# Mutating a nanobody against MitTx-beta

The target is the basic phospholipase A2 homolog MitTx-beta from Micrurus tener tener.

Target sequence: NLNQFRLMIKCTNDRVWADFVDYGCYCVARDSNTPVDDLDRCCQAQKQCYDEAVKVHGCKPLVMFYSFECRYLASDLDCSGNNTKCRNFVCNCDRTATLCILTATYNRNNHKIDPSRCQ

Starting nanobody, numbered sequentially along the chain: EVQLVESGGGLVQPGGSLRLSCAASGFTVSESVMYWVRQAPGKGLEWVSEIRRYRGITKYADSVEGRFTISRDNAKNTLYLQMNSLRPEDTAVYYCAKLLPVTEPFQPPTLSRGQGTLVTVSS

In silico complex, binder last:
Amino acid sequence: NLNQFRLMIKCTNDRVWADFVDYGCYCVARDSNTPVDDLDRCCQAQKQCYDEAVKVHGCKPLVMFYSFECRYLASDLDCSGNNTKCRNFVCNCDRTATLCILTATYNRNNHKIDPSRCQ
Amino acid sequence: EVQLVESGGGLVQPGGSLRLSCAASGFTVSESVMYWVRQAPGKGLEWVSEIRRYRGITKYADSVEGRFTISRDNAKNTLYLQMNSLRPEDTAVYYCAKLLPVTEPFQPPTLSRGQGTLVTVSS
């Protein structure tokens, strides 16, 4: 669930979790039509990954728990271990989003934007 | 286009020092997670050091901690590796690298790297 995602962000990023909540149109775990920048596109991809987890695998990404290892390198997130198929899939949704966010520029002007911009 | 150009390699005796430089263009070094990686003859890529975005938290492989220092000059958009107390086992081609976006689930992280600079530590 989003608590594990928050811990991934905390472990890999130099920004606080609050900076990502309500970022753009998609961050975090929101559905919309148009991402506002590359960081928002990372969150769009995460939402699509969650939709696949629900539709194809019957998973509950926002409720279920998974485990991960955050090694000392920012890029070294590990979803292996005793995870079920759902836990592994949802963990990898969040891992992919976290790594994507690590490569994207954070634009202050895109935090808590007017919802009318997300049509 | 992202470009990374390493320099500063050469032949040095054990116990010596070298400073490697990496000139970056097409992106901002301080907004990226940056790496030094190396490849010894006949071996795979080995992680050496990492500097994180913005605040610049640094990380080092155990084999180099205390001897190597990663740094950056944001005004010059340049990454550095100061190598002290060099040993023959540090002989390798050293690459500056930037983390590339991961676009697919289960995709391993990949790096964009330069051509490398050879460091030879020998008597």
């Amino acid at each position: 669930n989003l608590n594990q995602f928050r811990l991934m962000i905390k472990c890999t990023n130099d920004r606080v979790w609050a900076d990502f909540v309500d970022y753009g149109c998609y961050c975090v775990a929101r559905d919309s039509n148009t991402p506002v920048d590359d960081l928002d596109r990372c969150c769009q991809a995460q939402k699509q990954c969650y939709d696949e987890a629900v539709k194809v695998h019957g998973c509950k990404p926002l409720v279920m728990f998974y485990s991960f290892e955050c090694r000392y390198l920012a890029s070294d997130l590990d979803c292996s271990g005793n995870n079920t198929k759902c836990r592994n899939f949802v963990c990898n949704c969040d891992r992919t989003a976290t790594l994507c966010i690590l490569t994207a520029t954070y634009n202050r002007n895109n935090h808590k934007i007017d919802p009318s911009r997300c049509q | 286009e992202v470009q990374l150009v390493e320099s500063g390699g050469g032949l040095v005796q054990p116990g010596g020092s070298l400073r490697l430089s990496c000139a970056a263009s097409g992106f901002t070094v301080s907004e990226s997670v940056m790496y030094w990686v190396r490849q010894a003859p006949g071996k795979g890529l080995e992680w050496v050091s990492e500097i994180r975005r913005y605040r610049g938290i640094t990380k080092y492989a155990d084999s180099v901690e205390g001897r190597f220092t990663i740094s950056r000059d944001n005004a010059k958009n340049t990454l550095y590796l100061q190598m002290n107390s060099l040993r023959p086992e540090d002989t390798a081609v050293y690459y500056c690298a930037k983390l590339l976006p991961v676009t697919e689930p289960f995709q391993p992280p990949t790096l964009s790297r330069g051509q490398g600079t050879l460091v030879t530590v020998s008597s």

All structures and effects on binding here are a prediction model's estimates, presumably sensible but not measured.

1. The first round mutates R to H at position 52, I to H at position 57 and P to L at position 105, and computed binding drops sharply. In the parent sequence, R52 of CDR2 hydrogen bonds to the backbone of target C11 and Y72 and rests against target A74, while binder I57 and P105 only graze the surface. The mutant cannot be placed reliably. Histidine may lack the reach to bridge those backbone groups, but any of the three mutations could be responsible, and none is kept.

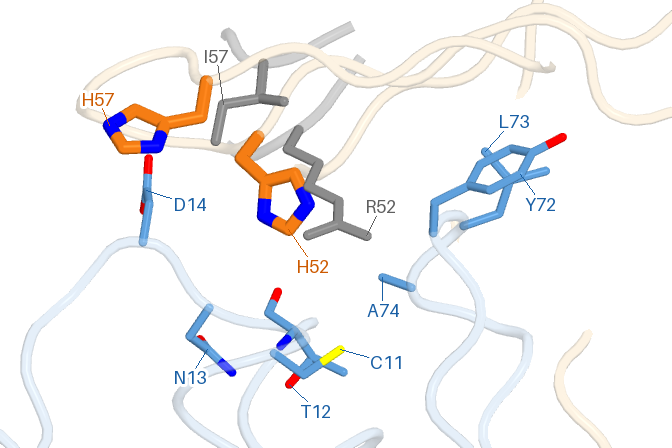
R to H at position 52 and I to H at position 57 near target C11, D14 and Y72, with old side chains gray, new ones orange and target residues blue. The close-ups each come from a single predicted structure, whose polar contacts are dashed; some don't hold up in repeat predictions, and the text doesn't count them.

2. Mutating R to I at position 53, P to E at position 105 and F to L at position 106 gives a large predicted loss. Binder R53 hydrogen bonds to target N13 and the backbone of target I101, L102 and A104, and binder F106 lies against target F89 and N92. Isoleucine's side chain cannot donate hydrogen bonds and leucine has no aromatic face, but without a trustworthy structure the causes cannot be separated.

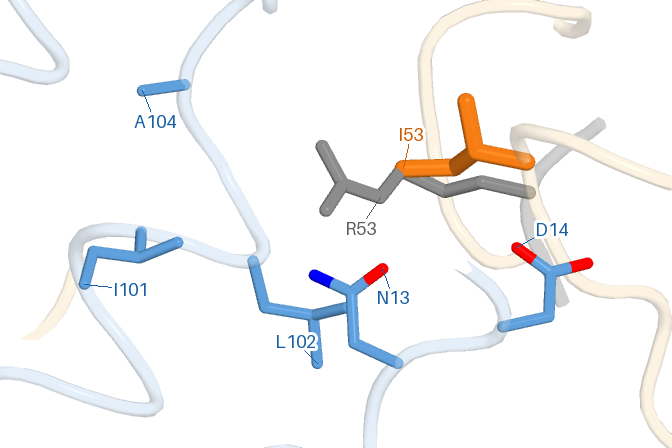
R to I at position 53, with target N13, I101, L102 and A104.

3. With I to T at position 57, computed binding is essentially unchanged. The isoleucine only brushes target D14, and the threonine finds no lasting partner, so there seems little to lose here. Some contacts shift elsewhere, and the parent sequence stays.

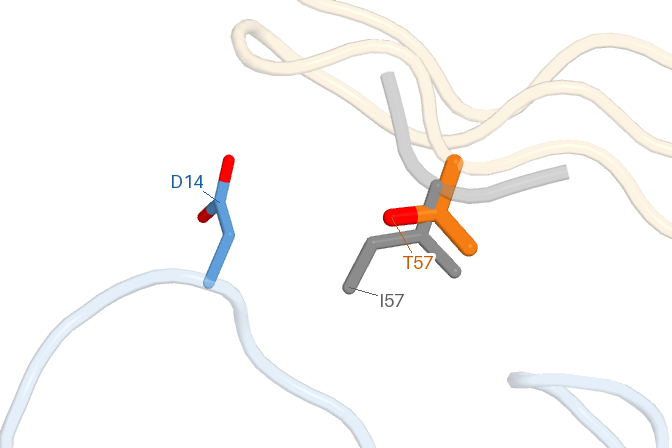
I to T at position 57 beside target D14.

4. The mutation R to Q at position 53 leaves predicted binding about level. Glutamine gives up the arginine's hydrogen bonds and only skims target N13, D14 and L102. Meanwhile the backbones of binder R55 and E104 gain hydrogen bonds to target D14 and T96, respectively, which may compensate. A well-connected side chain can thus be replaceable, though the mutation is not adopted in this round.

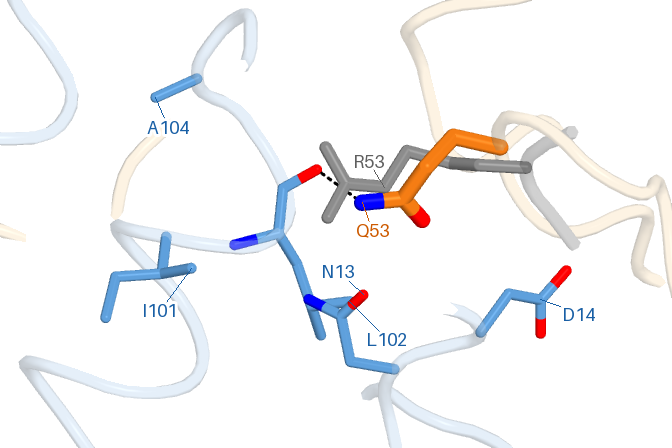
R to Q at position 53, with target N13, D14 and L102.

5. Changing P to L at position 101 is predicted to destabilize the complex severely. This CDR3 proline makes only glancing contact with target T103, and the mutant has no dependable placement, so contacts do not explain the result. Proline restricts its backbone and may help shape the loop.

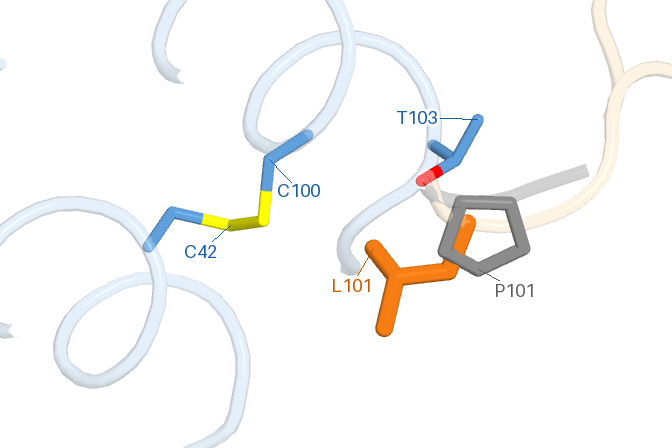
P to L at position 101 near target C42, C100 and T103.

6. This round combines R to P at position 53, G to K at position 56 and K to I at position 59, and computed binding goes down. Binder P53 loses the arginine's bonds, K56 stays marginal at target D14, and I59 still meets target Y72. Further off, binder Y35 loses its hydrogen bond to target S75, and binder E50 its bond to the backbone of target A74. Since round 4 tolerates losing the arginine, a disturbed CDR2 shape is a plausible cause.

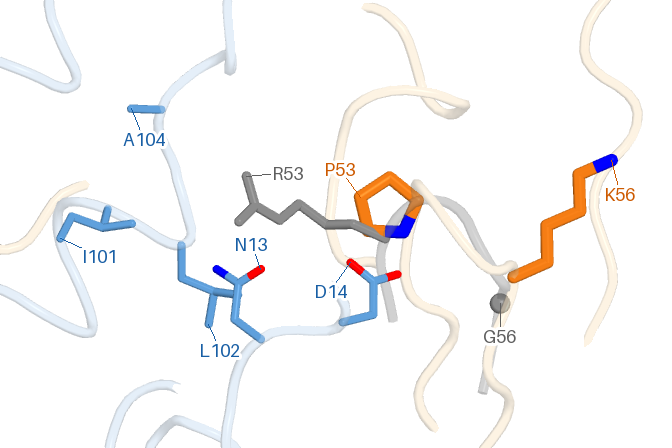
R to P at position 53 and G to K at position 56, with target N13, D14 and L102.

7. Mutating Y to H at position 54 brings a steep predicted loss. The tyrosine sits loosely by target D14, R15 and Y106, and the model cannot settle on a bound arrangement for the mutant. The smaller, more polar ring may cover this patch less well, but such light contacts hardly account for the size of the effect.

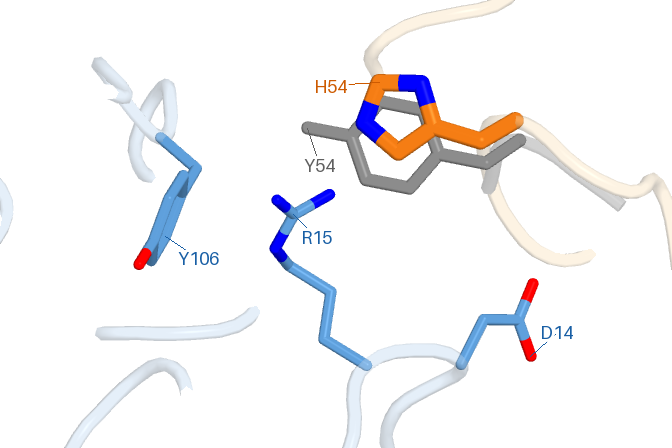
Y to H at position 54 among target D14, R15 and Y106.

8. Together, R to Q at position 53, I to T at position 57 and P to V at position 109 are predicted to boost binding, and this design replaces the starting one as the parent sequence. Binder Q53 leans on target L102, and V109 meets target S75 as the proline does. Binder T57 now hydrogen bonds to target D14 through both hydroxyl and backbone, joined by the backbone of binder G56. Such donors suit an aspartate. The first two mutations are each neutral alone, so the gain may come from the valine or from the combination.

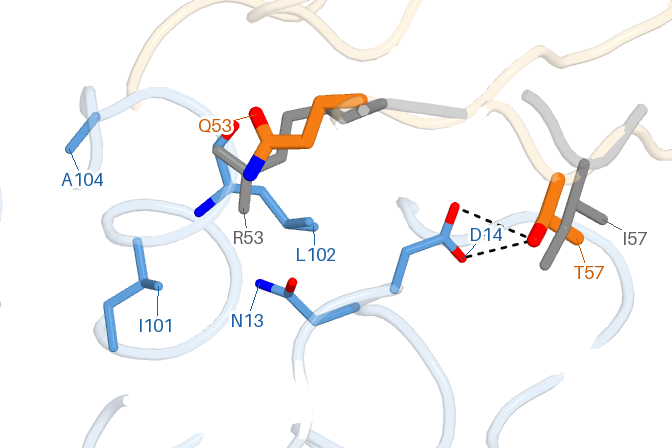
R to Q at position 53 and I to T at position 57, with target D14 and L102.

9. After R to I at position 52, computed binding falls far below that of the new parent sequence. Isoleucine keeps contact with target A74 but loses the hydrogen bond to the backbone of target C11 and the packing against target T12 and D14. A new salt bridge from binder R55 to target D14 does not make up for it. The site appears to need arginine's length and hydrogen bond donors.

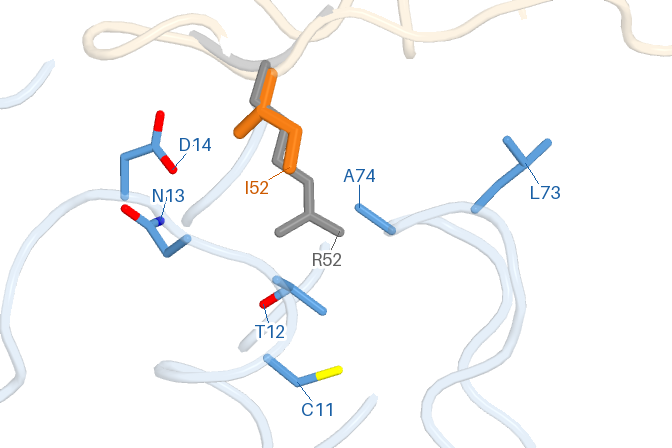
R to I at position 52, with target C11, T12, D14 and A74.

10. The mutations T to N at position 103, F to Y at position 106 and V to E at position 109 are predicted to diminish binding greatly. In the parent sequence, binder T103 grazes target T96, F106 nestles against target N88, F89 and N92, and V109 touches target S75. No reliable complex emerges for the mutant. Burying a new hydroxyl or charge could be costly, though no single mutation can be blamed.

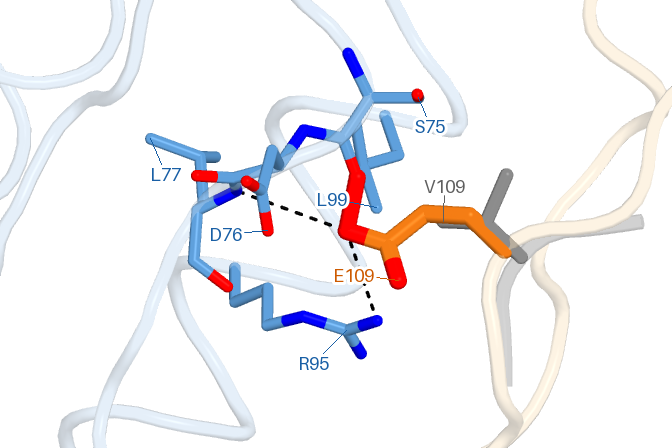
V to E at position 109 near target S75, D76 and R95.

11. Mutating E to T at position 104 gives a predicted loss. Both residues hydrogen bond to target T96 through their backbone, so the local contact does not explain it. Elsewhere binder E31 loses its hydrogen bond to target T105 while binder Y35 gains contacts, suggesting a shift in how the nanobody sits.

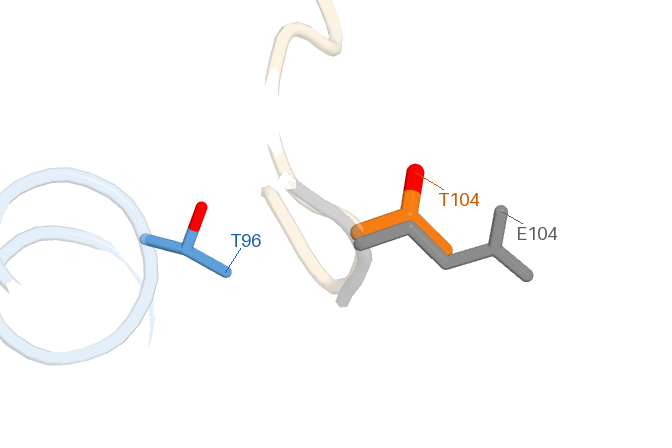
E to T at position 104 beside target T96.

12. With L to G at position 100, T to D at position 103 and F to Y at position 106, computed binding plunges. Binder L100 and T103 have only faint contact with the target, and the mutant's placement is too uncertain to interpret. Glycine may loosen CDR3. Tyrosine at position 106 also appears in round 10, which makes it suspect, but neither round isolates it.

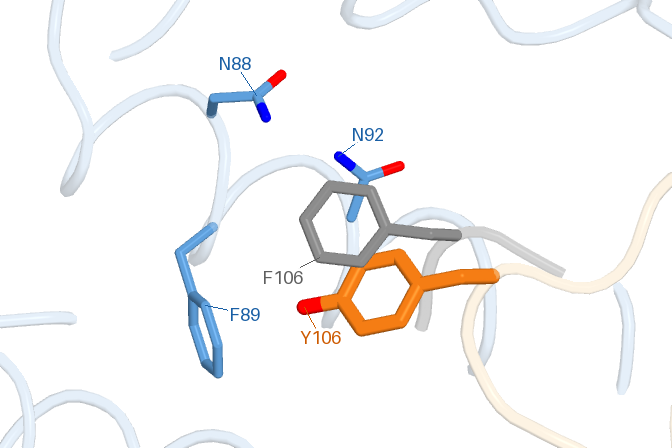
F to Y at position 106, with target N88, F89 and N92.

13. Mutating S to A at position 32 and L to Y at position 111 is predicted to stabilize the complex, and both mutations enter the parent sequence. Position 32 has no persistent target contact before or after. Binder L111 has none either, but Y111 hydrogen bonds to target S75, already a partner of binder Y35. The longer, hydroxyl-tipped side chain is an appealing explanation, although alanine could contribute indirectly.

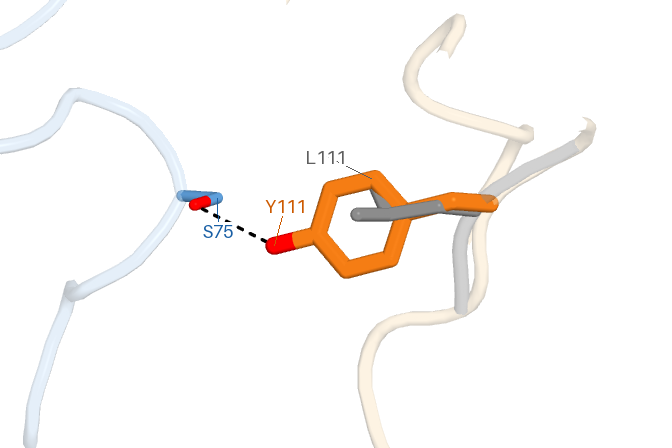
L to Y at position 111 beside target S75.

14. The pair T to Y at position 57 and L to H at position 100 produces a large predicted loss. Binder Y57 lies against target D14 without threonine's hydrogen bonds, while H100 remains peripheral at target T103. Binder E50 also loses contact with target L73 and its bond to the backbone of target A74. The bulky ring may displace CDR2, but the histidine's share is unknown.

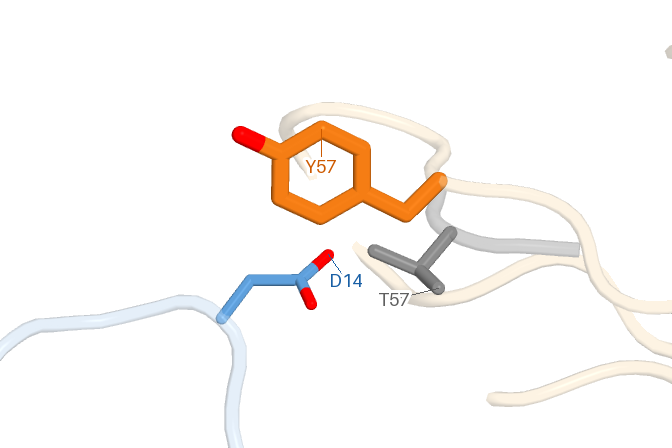
T to Y at position 57 beside target D14.

15. With E to D at position 31, computed binding goes up, and the mutation is carried forward. Both CDR1 acids touch target T105 and hydrogen bond to it. Binder Y54 trades a bond to the backbone of target Y106 for packing against target D14. These contacts offer no clear explanation, though the shorter aspartate may give up less flexibility in making the same bond.

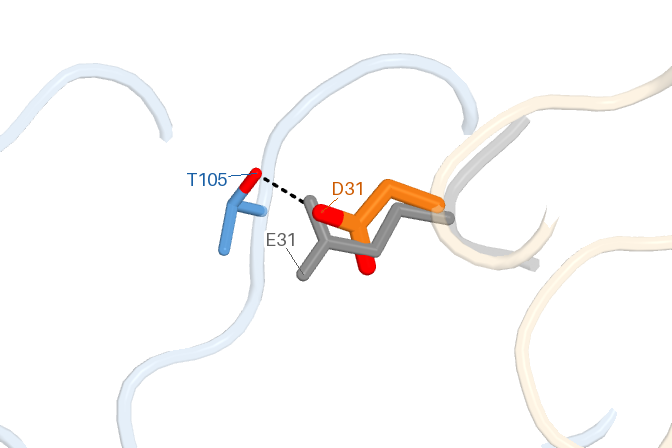
E to D at position 31 beside target T105.

16. Combining E to M at position 50, T to R at position 57 and F to S at position 106 is predicted to destabilize the complex strongly. Binder M50 touches target Y72 and L73 but lacks glutamate's bond to the backbone of target A74, and the small S106 gives up phenylalanine's packing on the target helix. Binder R57 gains a salt bridge to target D14 and a hydrogen bond to target Y72, yet binder R52 loses its bonds to the backbone of target C11 and Y72. An attractive new charge pair need not outweigh losses elsewhere.

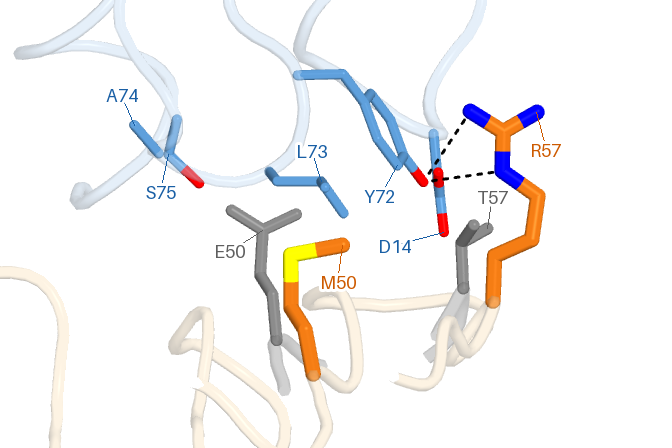
E to M at position 50 and T to R at position 57, with target D14, Y72, L73 and A74.

17. Mutating Y to T at position 35 and V to M at position 102 sends computed binding far down. Binder Y35 touches target L73 and hydrogen bonds to target S75, whereas the shorter threonine holds neither. Binder M102 keeps valine's contacts with target T96 and L99 and adds target R95. The missing tyrosine seems the likelier cause, although crowding by methionine cannot be excluded.

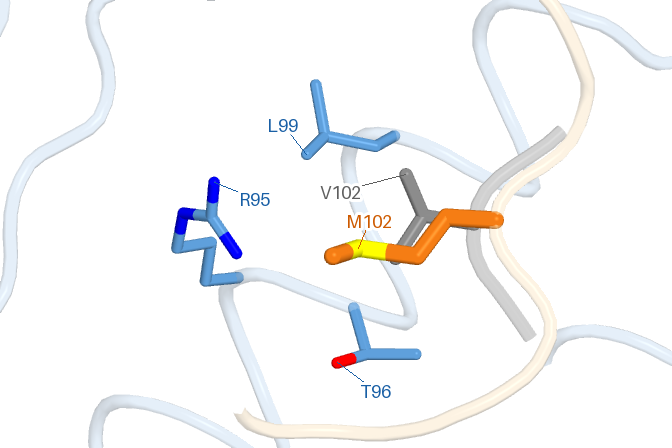
V to M at position 102, with target R95, T96 and L99.

18. On its own, F to L at position 106 is predicted to diminish binding. Leucine retains contact with target N92 but loses target N88 and F89, and binder V102 slips away from target T96. Hydrophobicity alone appears insufficient, as the broad ring covers more of this helix.

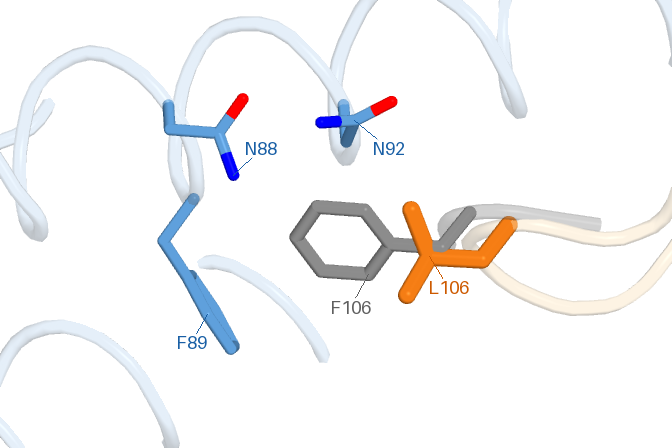
F to L at position 106, with target N88, F89 and N92.

The best design is the parent sequence from round 15, with a confidently modelled interface and a large predicted gain over the start. It carries Q53, T57 and V109 from round 8, A32 and Y111 from round 13, and D31 from round 15.

Final sequence: EVQLVESGGGLVQPGGSLRLSCAASGFTVSDAVMYWVRQAPGKGLEWVSEIRQYRGTTKYADSVEGRFTISRDNAKNTLYLQMNSLRPEDTAVYYCAKLLPVTEPFQPVTYSRGQGTLVTVSS

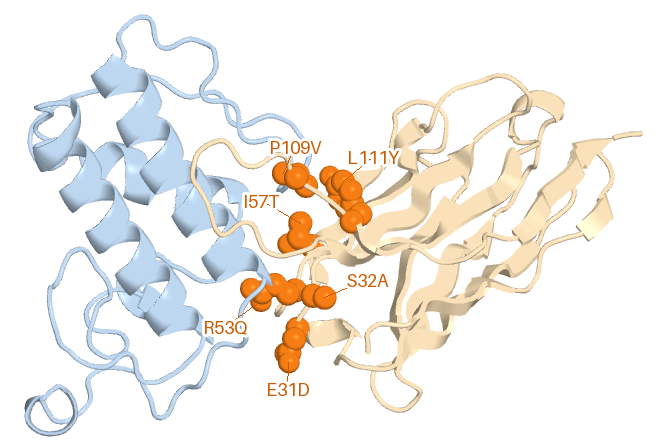
The whole final complex, with the target pale blue, the binder pale orange and side chains that differ from the start as orange spheres.

The predictions favor a binder that offers hydrogen bonds to the target's loops and nonpolar surface to its helices. Along target Y72 to S75, they favor binder E50 and a long donor, R52, which also reaches the backbone of target C11, together with tyrosines at binder positions 35 and 111 for target S75. Target D14 is well served by the small hydroxyl side chain of binder T57 and the neighboring backbone, and target T105 by a short acid at binder position 31. On the helices, the favored design places the aromatic F106 against target N88, F89 and N92, V102 against target T96 and L99, and binder V33 and L99 against target L102.

Binder position 53 accepts glutamine in place of arginine. The predictions argue against putting aliphatic side chains at binder positions 52 and 106 and, less certainly because other mutations come along, against bulk at 57 or a short residue at 35. They also favor keeping binder Y54, P101 and E104, whose modest contacts understate the predicted cost of the replacements tried.